Substitutions in a minibinder against a homing endonuclease

A cysteine set between two glycines in a loop is the most distinctive residue of this site, which lies on a homing endonuclease from Ahtivirus sagseatwo. The binder is an 80-residue helical minibinder. All structures and effects on binding here are computed predictions, not laboratory measurements.

The target sequence is: MRDRDHKAEYARLTPEQKAKKIARNKLPEVIERKARWSIERESIRKQRFANNFSQVIAFFEERDNHEGCIGCGTYERLELDHINKEDKEFDPRPRMECKTMTKRQWRELDKCQLLCYDCHREKTANQNRK

The starting binder is: QSSLATARRIAERVLGIKDPKVRRRFKNLIEFALTSNLKEKVLKNFNRHIKRDLGELLPSIEAFDLFLPIARELAREAAQ

Computed backbone of the complex, before any changes:
């Protein structure tokens, strides 16, 4: 399915052929197969994120000689925090579902530090009070 | 040694670190700690870093609370 251009194939079909294909797609067996493919794709995205985030942790360990959250050192609920919000070009987290991290992604990550949810919330609160 | 003397000695050692990446980390650690309500967790983590990098330990929250303003003042003086 990924290697096919279904839009082009579908556009060439007659109204009757389109109606038949729609009916086939409503079959319980076809619906179940598509659901399994969706689960598999989600699993692949999660695996890629996990692998890439592991590399991100190693990147910060090498850069700054630290473990986990810069505030408290936990590895739980780690977030990426831009040290200076003025330097932010994009949010690097959604792009970490990729197969291979790009040089542009690593340059953006170099502007960040690891903070857990609690420490990240504290930093944001302190910035708003100033 | 008193808590104040310990805090001042460690602050001077931390601000004497020459590696820019290690200084950046300690700057961020100190800035976060100055306003944090999570002092126990923050001190525990801070002590891991100074023990590893300097062989030092702040023994209490009291010593840490004395350390933070001293380190801030020393950093301000170095910038002038």
């Amino acid at each position: 399915m990924r290697d096919r251009d279904h839009k082009a194939e579908y556009a060439r079909l007659t109204p009757e052929q389109k109606a038949k294909k729609i009916a086939r797609n409503k079959l319980p067996e076809v619906i179940e197969r598509k659901a399994r493919w969706s689960i598999e794709r989600e699993s692949i995205r999660k695996q890629r994120f996990a692998n890439n985030f592991s590399q991100v942790i190693a990147f910060f360990e090498e850069r700054d000689n630290h473990e986990g959250c810069i505030g408290c050192g936990t590895y739980e609920r780690l977030e990426l925090d831009h040290i200076n919000k003025e330097d932010k070009e994009f949010d690097p987290r959604p792009r970490m579902e990729c197969k291979t991290m790009t040089k542009r992604q690593w340059r953006e990550l170099d502007k960040c530090q690891l903070l857990c949810y609690d420490c990240h919330r504290e930093k944001t609160a302190n910035q708003n009070r100033k | 040694q008193s808590s104040l003397a310990t805090a001042r000695r460690i602050a001077e050692r931390v601000l004497g670190i020459k590696d820019p990446k290690v200084r950046r980390r300690f700057k961020n650690l100190i800035e976060f700690a100055l306003t944090s309500n999570l002092k126990e967790k923050v001190l525990k983590n801070f002590n891991r870093h100074i023990k590893r990098d300097l062989g030092e330990l702040l023994p209490s929250i009291e010593a840490f609370d004395l350390f933070l303003p001293i380190a801030r003042e020393l950093a301000r003086e170095a910038a002038q």

Each round makes one or more substitutions in the parent, the best binder so far, and compares the result with it.

What's the likely effect of H49->Q? Likely no real change in binding. Glutamine replaces a ring in the binder's helix 3 with a flexible amide, but neither version can be placed reliably on the target, so there are no contacts to compare. The parent keeps H49.

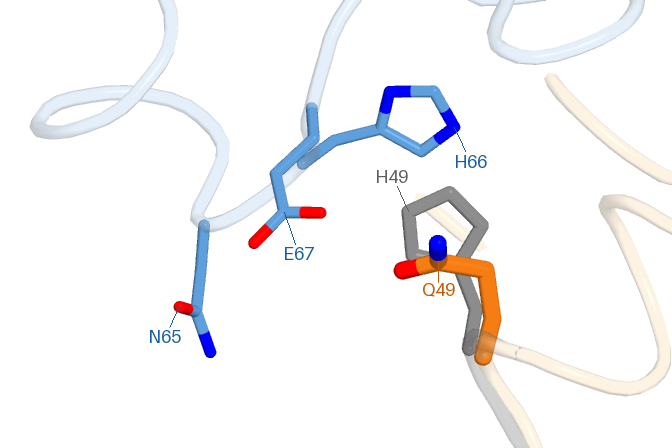
H49->Q is shown near target N65, H66 and E67, with the old side chain gray, the new one orange and target residues blue. Only one of the repeated predictions is pictured each time, with dashes for its possible hydrogen bonds; the text follows the consensus of the predictions, so the two can differ.

If we swap in the R25->S/N28->Y/F32->M variant, does the binder hold onto the target any differently? Not really; the prediction is about the same. Helix 2 loses a positive charge, gains an aromatic ring at position 28 and gives one up at 32. The binding mode remains uncertain, the separate effects are unknown, and none of these substitutions is kept.

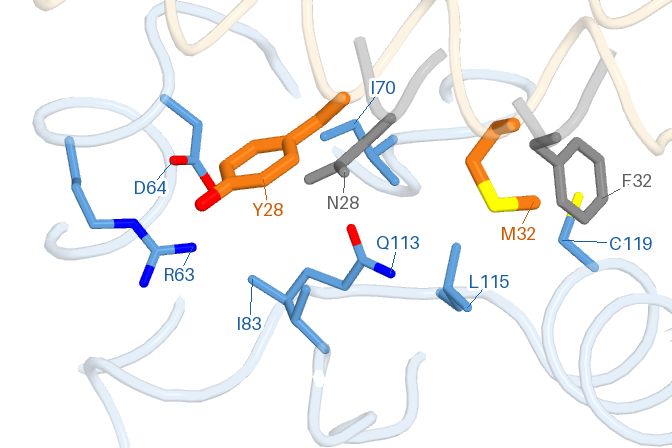
F32->M and N28->Y are shown with target residues including D64, I70, I83, L115 and C119.

Can you tell me if N37->L compromises binding? Yes, predicted binding suffers. A polar residue in the binder's loop between helices 2 and 3 becomes hydrophobic. Asparagine often suits turns, but without a trustworthy model of the complex the cause stays open. N37 remains.

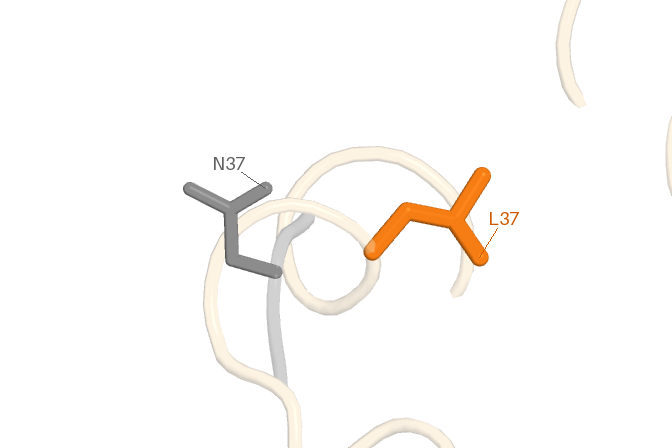
N37->L is shown with the old binder laid onto the new pose and no target residue close enough to draw.

What's the likely effect of R24->Y? Binding is likely much as before. A positive side chain in helix 2 becomes a neutral aromatic one, and the binder still finds no definite seat on the target. The parent retains R24.

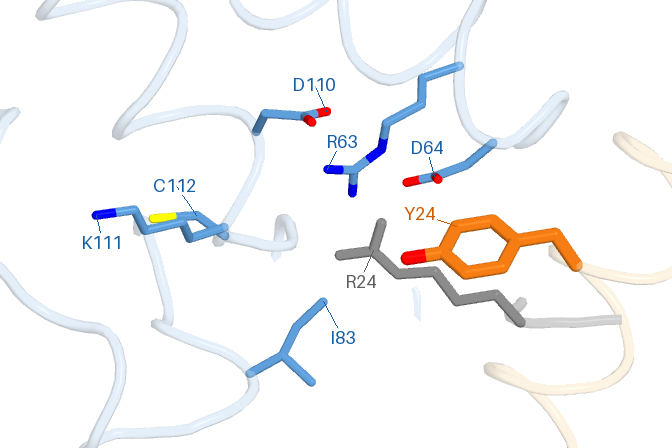
R24->Y is shown with target residues including R63, D64, I83 and D110.

If we swap in R25->Q/N28->T/N45->W, does the binder hold on any differently? Yes, its predicted hold weakens. Helix 2 loses a charge and gains a branched threonine, while helix 3 takes on a bulky tryptophan. No dependable contacts explain the loss, and no single substitution can be blamed. The set is dropped.

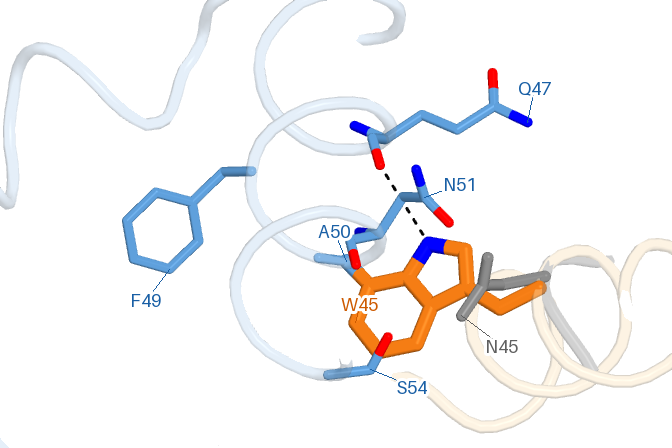
N45->W is shown near target Q47, F49, A50, N51 and S54, with the old binder laid onto the new pose.

Does K41->G compromise binding? Yes, according to the prediction. Glycine removes a long, positive side chain from helix 3 and tends to loosen helices. Either effect could matter, though the binder's placement is too uncertain to say. K41 stays.

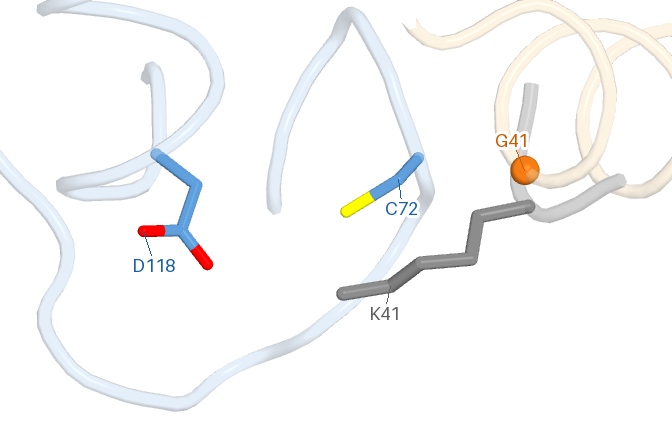
K41->G is shown beside target C72 and D118.

What's the likely effect of N37->R? Likely no real change, with the docking still unresolved. Since arginine is tolerated where leucine is not, this binder loop position may favor polarity more than asparagine's particular shape. The parent is unchanged.

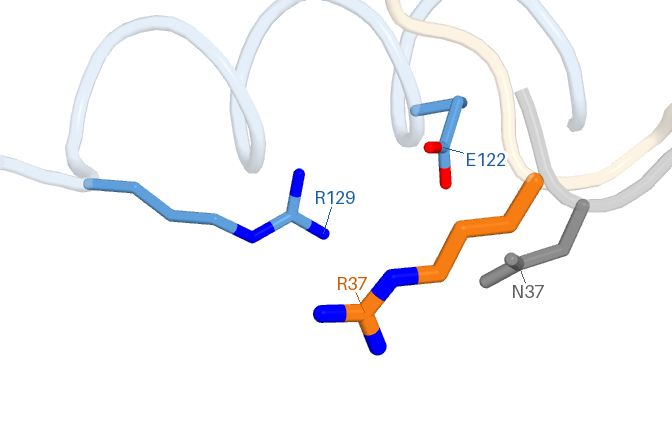
N37->R is shown beside target E122 and R129.

With N45->M swapped in, does the binder hold on any differently? Yes, it is predicted to hold less well. Methionine replaces a short amide in helix 3 with a longer, nonpolar chain. Lost hydrogen bonding is a possible cause, but neither complex is defined well enough to show it. N45 is retained.

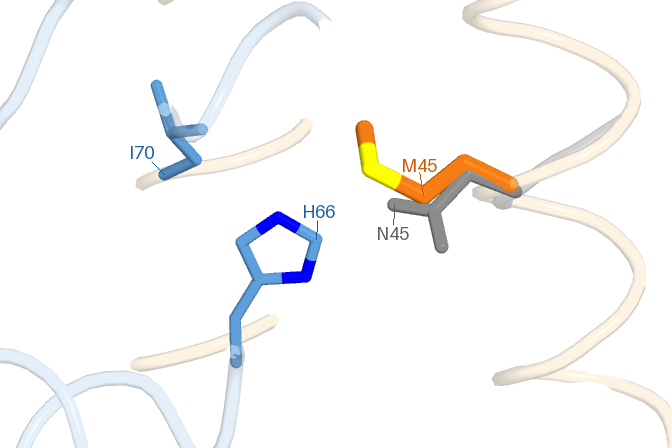
N45->M is shown near target H66 and I70, with the old binder laid onto the new pose.

Can you tell me if R52->K compromises binding? It doesn't; it strengthens predicted binding. Lysine keeps the positive charge in helix 3 with a smaller tip. It makes no lasting contact with the target, so contacts don't explain the gain. This variant becomes the parent, and its modelled interface is clear enough to read.

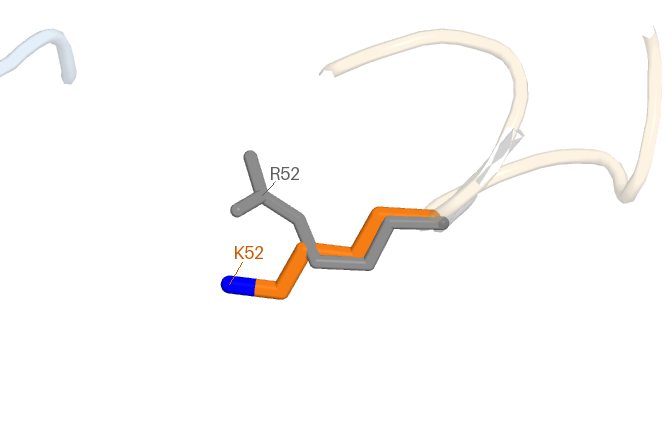
R52->K is shown with the old binder laid onto the new pose and no target residue within drawing range.

What's the likely effect of R48->F? Likely little or none. In helix 3, the arginine only grazes target H66 and G73, and the phenylalanine finds no consistent partner. The position seems peripheral, and the parent keeps R48.

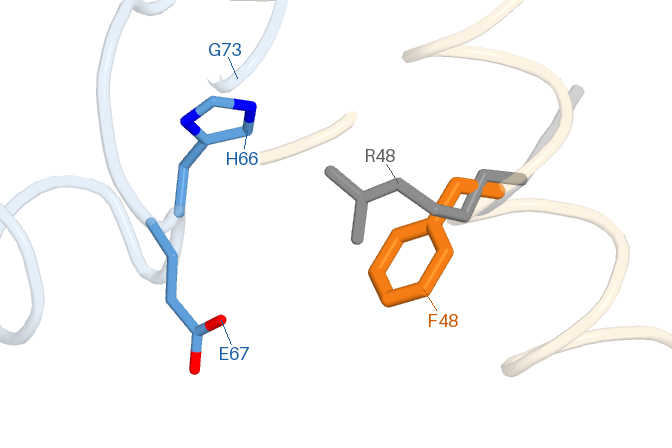
R48->F is shown with target H66, E67 and G73.

If we swap in N28->L, does the binder hold on any differently? Yes, it is predicted to hold on better. The asparagine in helix 2 hydrogen-bonds to target D64 and rests against target I70. Leucine packs against both, while binder R24 gains a salt bridge to that same aspartate. Plausibly, leucine better suits the nonpolar isoleucine, and arginine better satisfies the acid. L28 is carried forward.

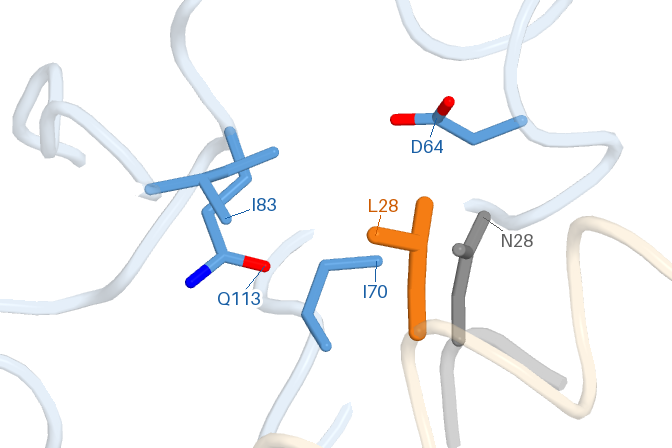
N28->L is shown with target D64, I70, I83 and Q113.

Does K41->F compromise binding? Yes, modelled binding weakens. The lysine in helix 3 lies against target C72 and forms a salt bridge with target D118. Phenylalanine loses the bridge and merely brushes target G71 and C72, and a new hydrogen bond from binder K21 to the backbone of target E62 apparently cannot compensate. Together with the glycine result, this suggests that lysine's reach and charge matter. K41 stays.

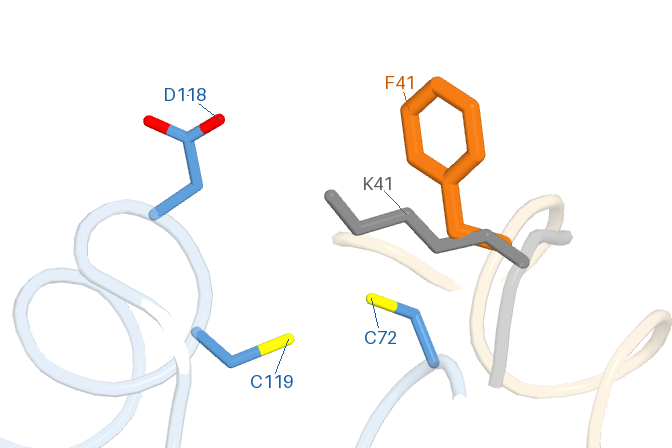
K41->F is shown with target C72, D118 and C119.

What's the likely effect of F32->T? Likely a loss in binding. From helix 2, the ring sits against target G71, L115 and C119, whereas threonine reaches only target I70 and G71. Binder T35 gains packing with target N126, and binder N45 a hydrogen bond to the backbone of target G71, but these seem a poor trade for the ring's hydrophobic coverage. The parent keeps F32.

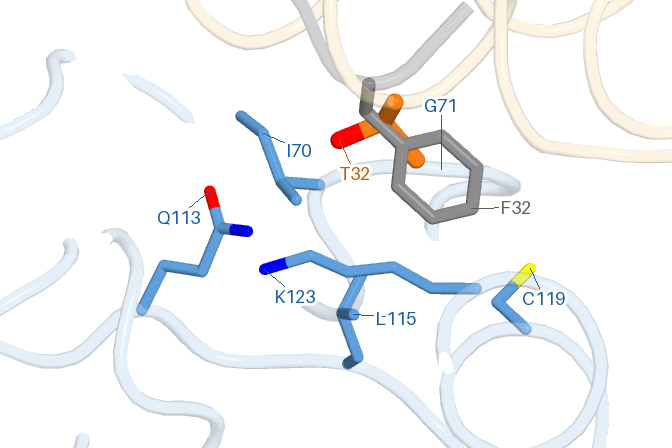
F32->T is shown with target residues including I70, G71, L115 and C119.

If we swap in K21->M, does the binder's hold change? Not really; it is computed to be about the same. The lysine in helix 2 forms a salt bridge with target E62 and leans on target N65. Methionine gives up the bridge, keeps the packing and adds a backbone hydrogen bond to that asparagine. The changes may offset each other, and K21 remains.

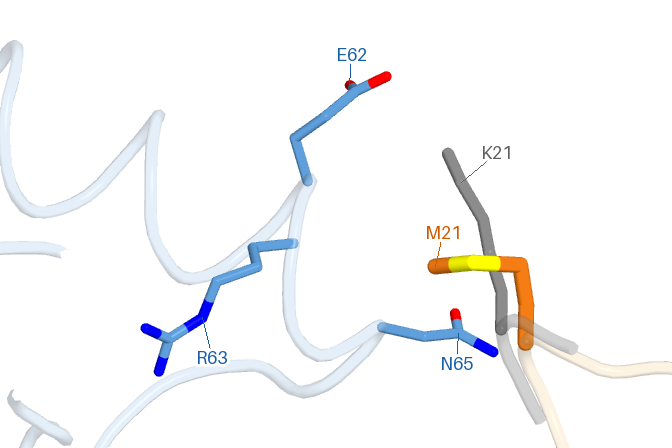
K21->M is shown with target E62, R63 and N65.

Can you tell me if T35->Q compromises binding? It doesn't; binding is predicted to improve. Both versions of this helix 2 residue make a backbone hydrogen bond to target N126, but glutamine also packs against target K123. Its extra length probably lets it reach more of the target's helix. Q35 joins the parent.

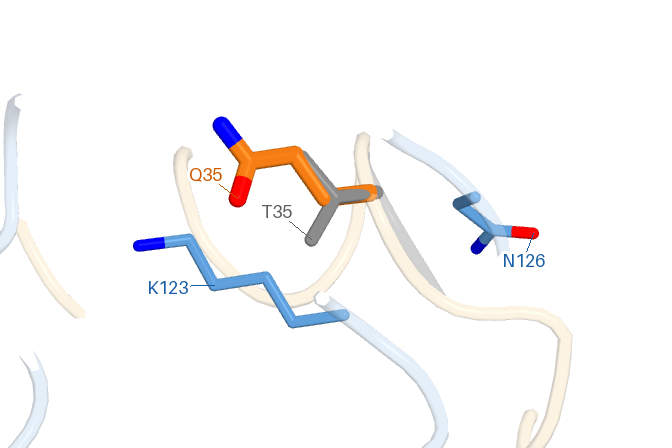
T35->Q is shown with target K123 and N126.

What's the likely effect of R25->K/L29->M/E31->N? Likely a gain in binding. All three lie in helix 2. Binder R25 hydrogen-bonds to the backbone and side chain of target N65 and packs against target N65 and H66, while lysine keeps only the histidine contact. Position 29 shifts from target I70 to target H66. Binder E31 has no regular partner, and its replacement just skims target I83.

Elsewhere, binder L28 now reaches target I83, binder Q35 hydrogen-bonds to target Q127, and binder N45 bonds to the backbone of target G71, while binder K21 no longer rests on target N65. The binder may be settling more snugly across the site, though no substitution can be credited alone. All three are carried forward.

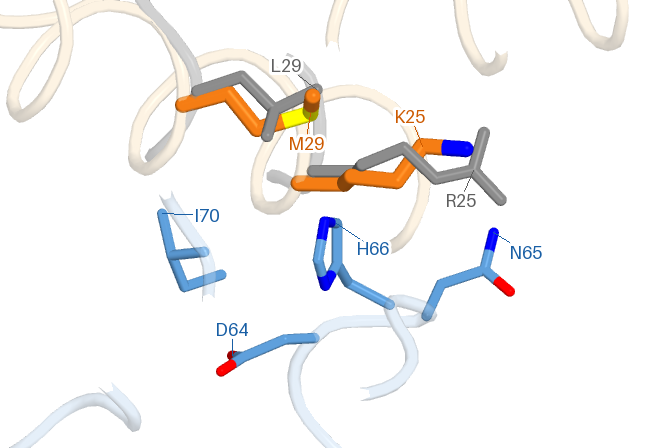
R25->K and L29->M are shown with target D64, N65, H66 and I70.

If we swap in L38->M, does the binder hold on any differently? Not really; the predicted hold is much the same. Leucine in the binder's loop nestles against target C119 and E122. Methionine does likewise and also reaches target D118, with no evident benefit. Either nonpolar chain seems adequate, and L38 stays.

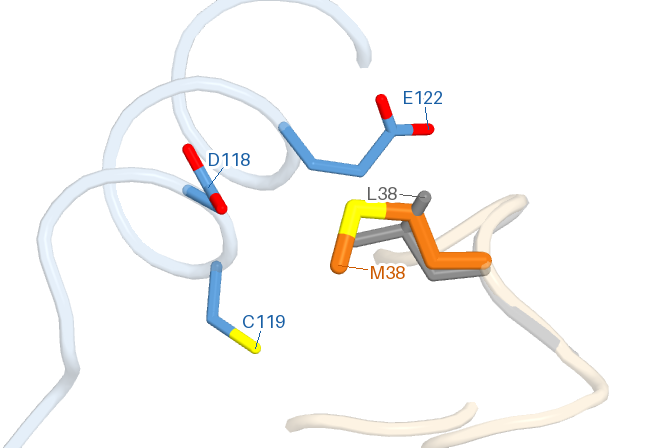
L38->M is shown with target D118, C119 and E122.

Does V42->K compromise binding? Yes, predicted binding falls sharply. Both side chains in helix 3 only graze target G71, so the direct contact doesn't explain it. Nearby, binder L38 parts from target C119, and binder N45 loses its hydrogen bond to the backbone of target G71, while binder S36 and L38 form new hydrogen bonds with target E122. A long, charged residue here may push its neighbors out of place. The parent keeps V42.

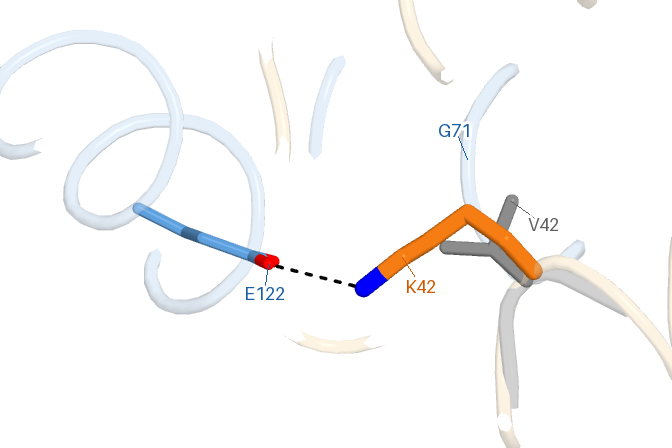
V42->K is shown with target G71 and E122.

The best design overall carries R25->K/N28->L/L29->M/E31->N/T35->Q/R52->K. It is predicted to bind far better than the starting binder, with a confidently modelled interface.

Its sequence is: QSSLATARRIAERVLGIKDPKVRRKFKLMINFALQSNLKEKVLKNFNRHIKKDLGELLPSIEAFDLFLPIARELAREAAQ

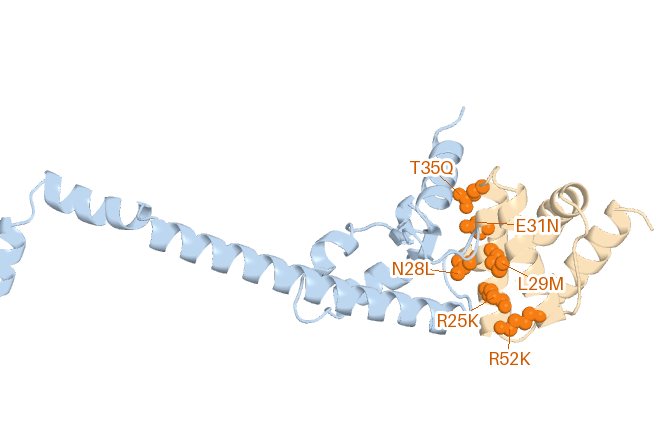
The whole final complex is shown with the target pale blue, the binder pale orange and the side chains that differ from the start as orange spheres.

For this target, the predictions favor a hydrophobic center on the binder's helix 2: leucine at 28 against target D64, I70 and I83, and a large ring at 32 over target G71, L115 and C119. Leucine or methionine at binder position 38 extends that surface to target C119 and E122. Binder K25, M29 and H49 gather around target H66, though their separate worth is unclear.

Around the center, the predictions favor matched charges and hydrogen bonds. Binder R24 pairs with target D64, and binder K41 with target D118, while the bridge from binder K21 to target E62 appears replaceable. A long amide at binder position 35 reaches target K123, N126 and Q127, a polar residue at 37 meets target E122, and asparagine at 45 bonds to target H66 and the backbone of target I70 and G71.

In the binder, the predictions argue against shrinking F32 to threonine, trading K41 for glycine or phenylalanine, making N37 or N45 nonpolar and, most strongly, putting lysine in place of the compact V42.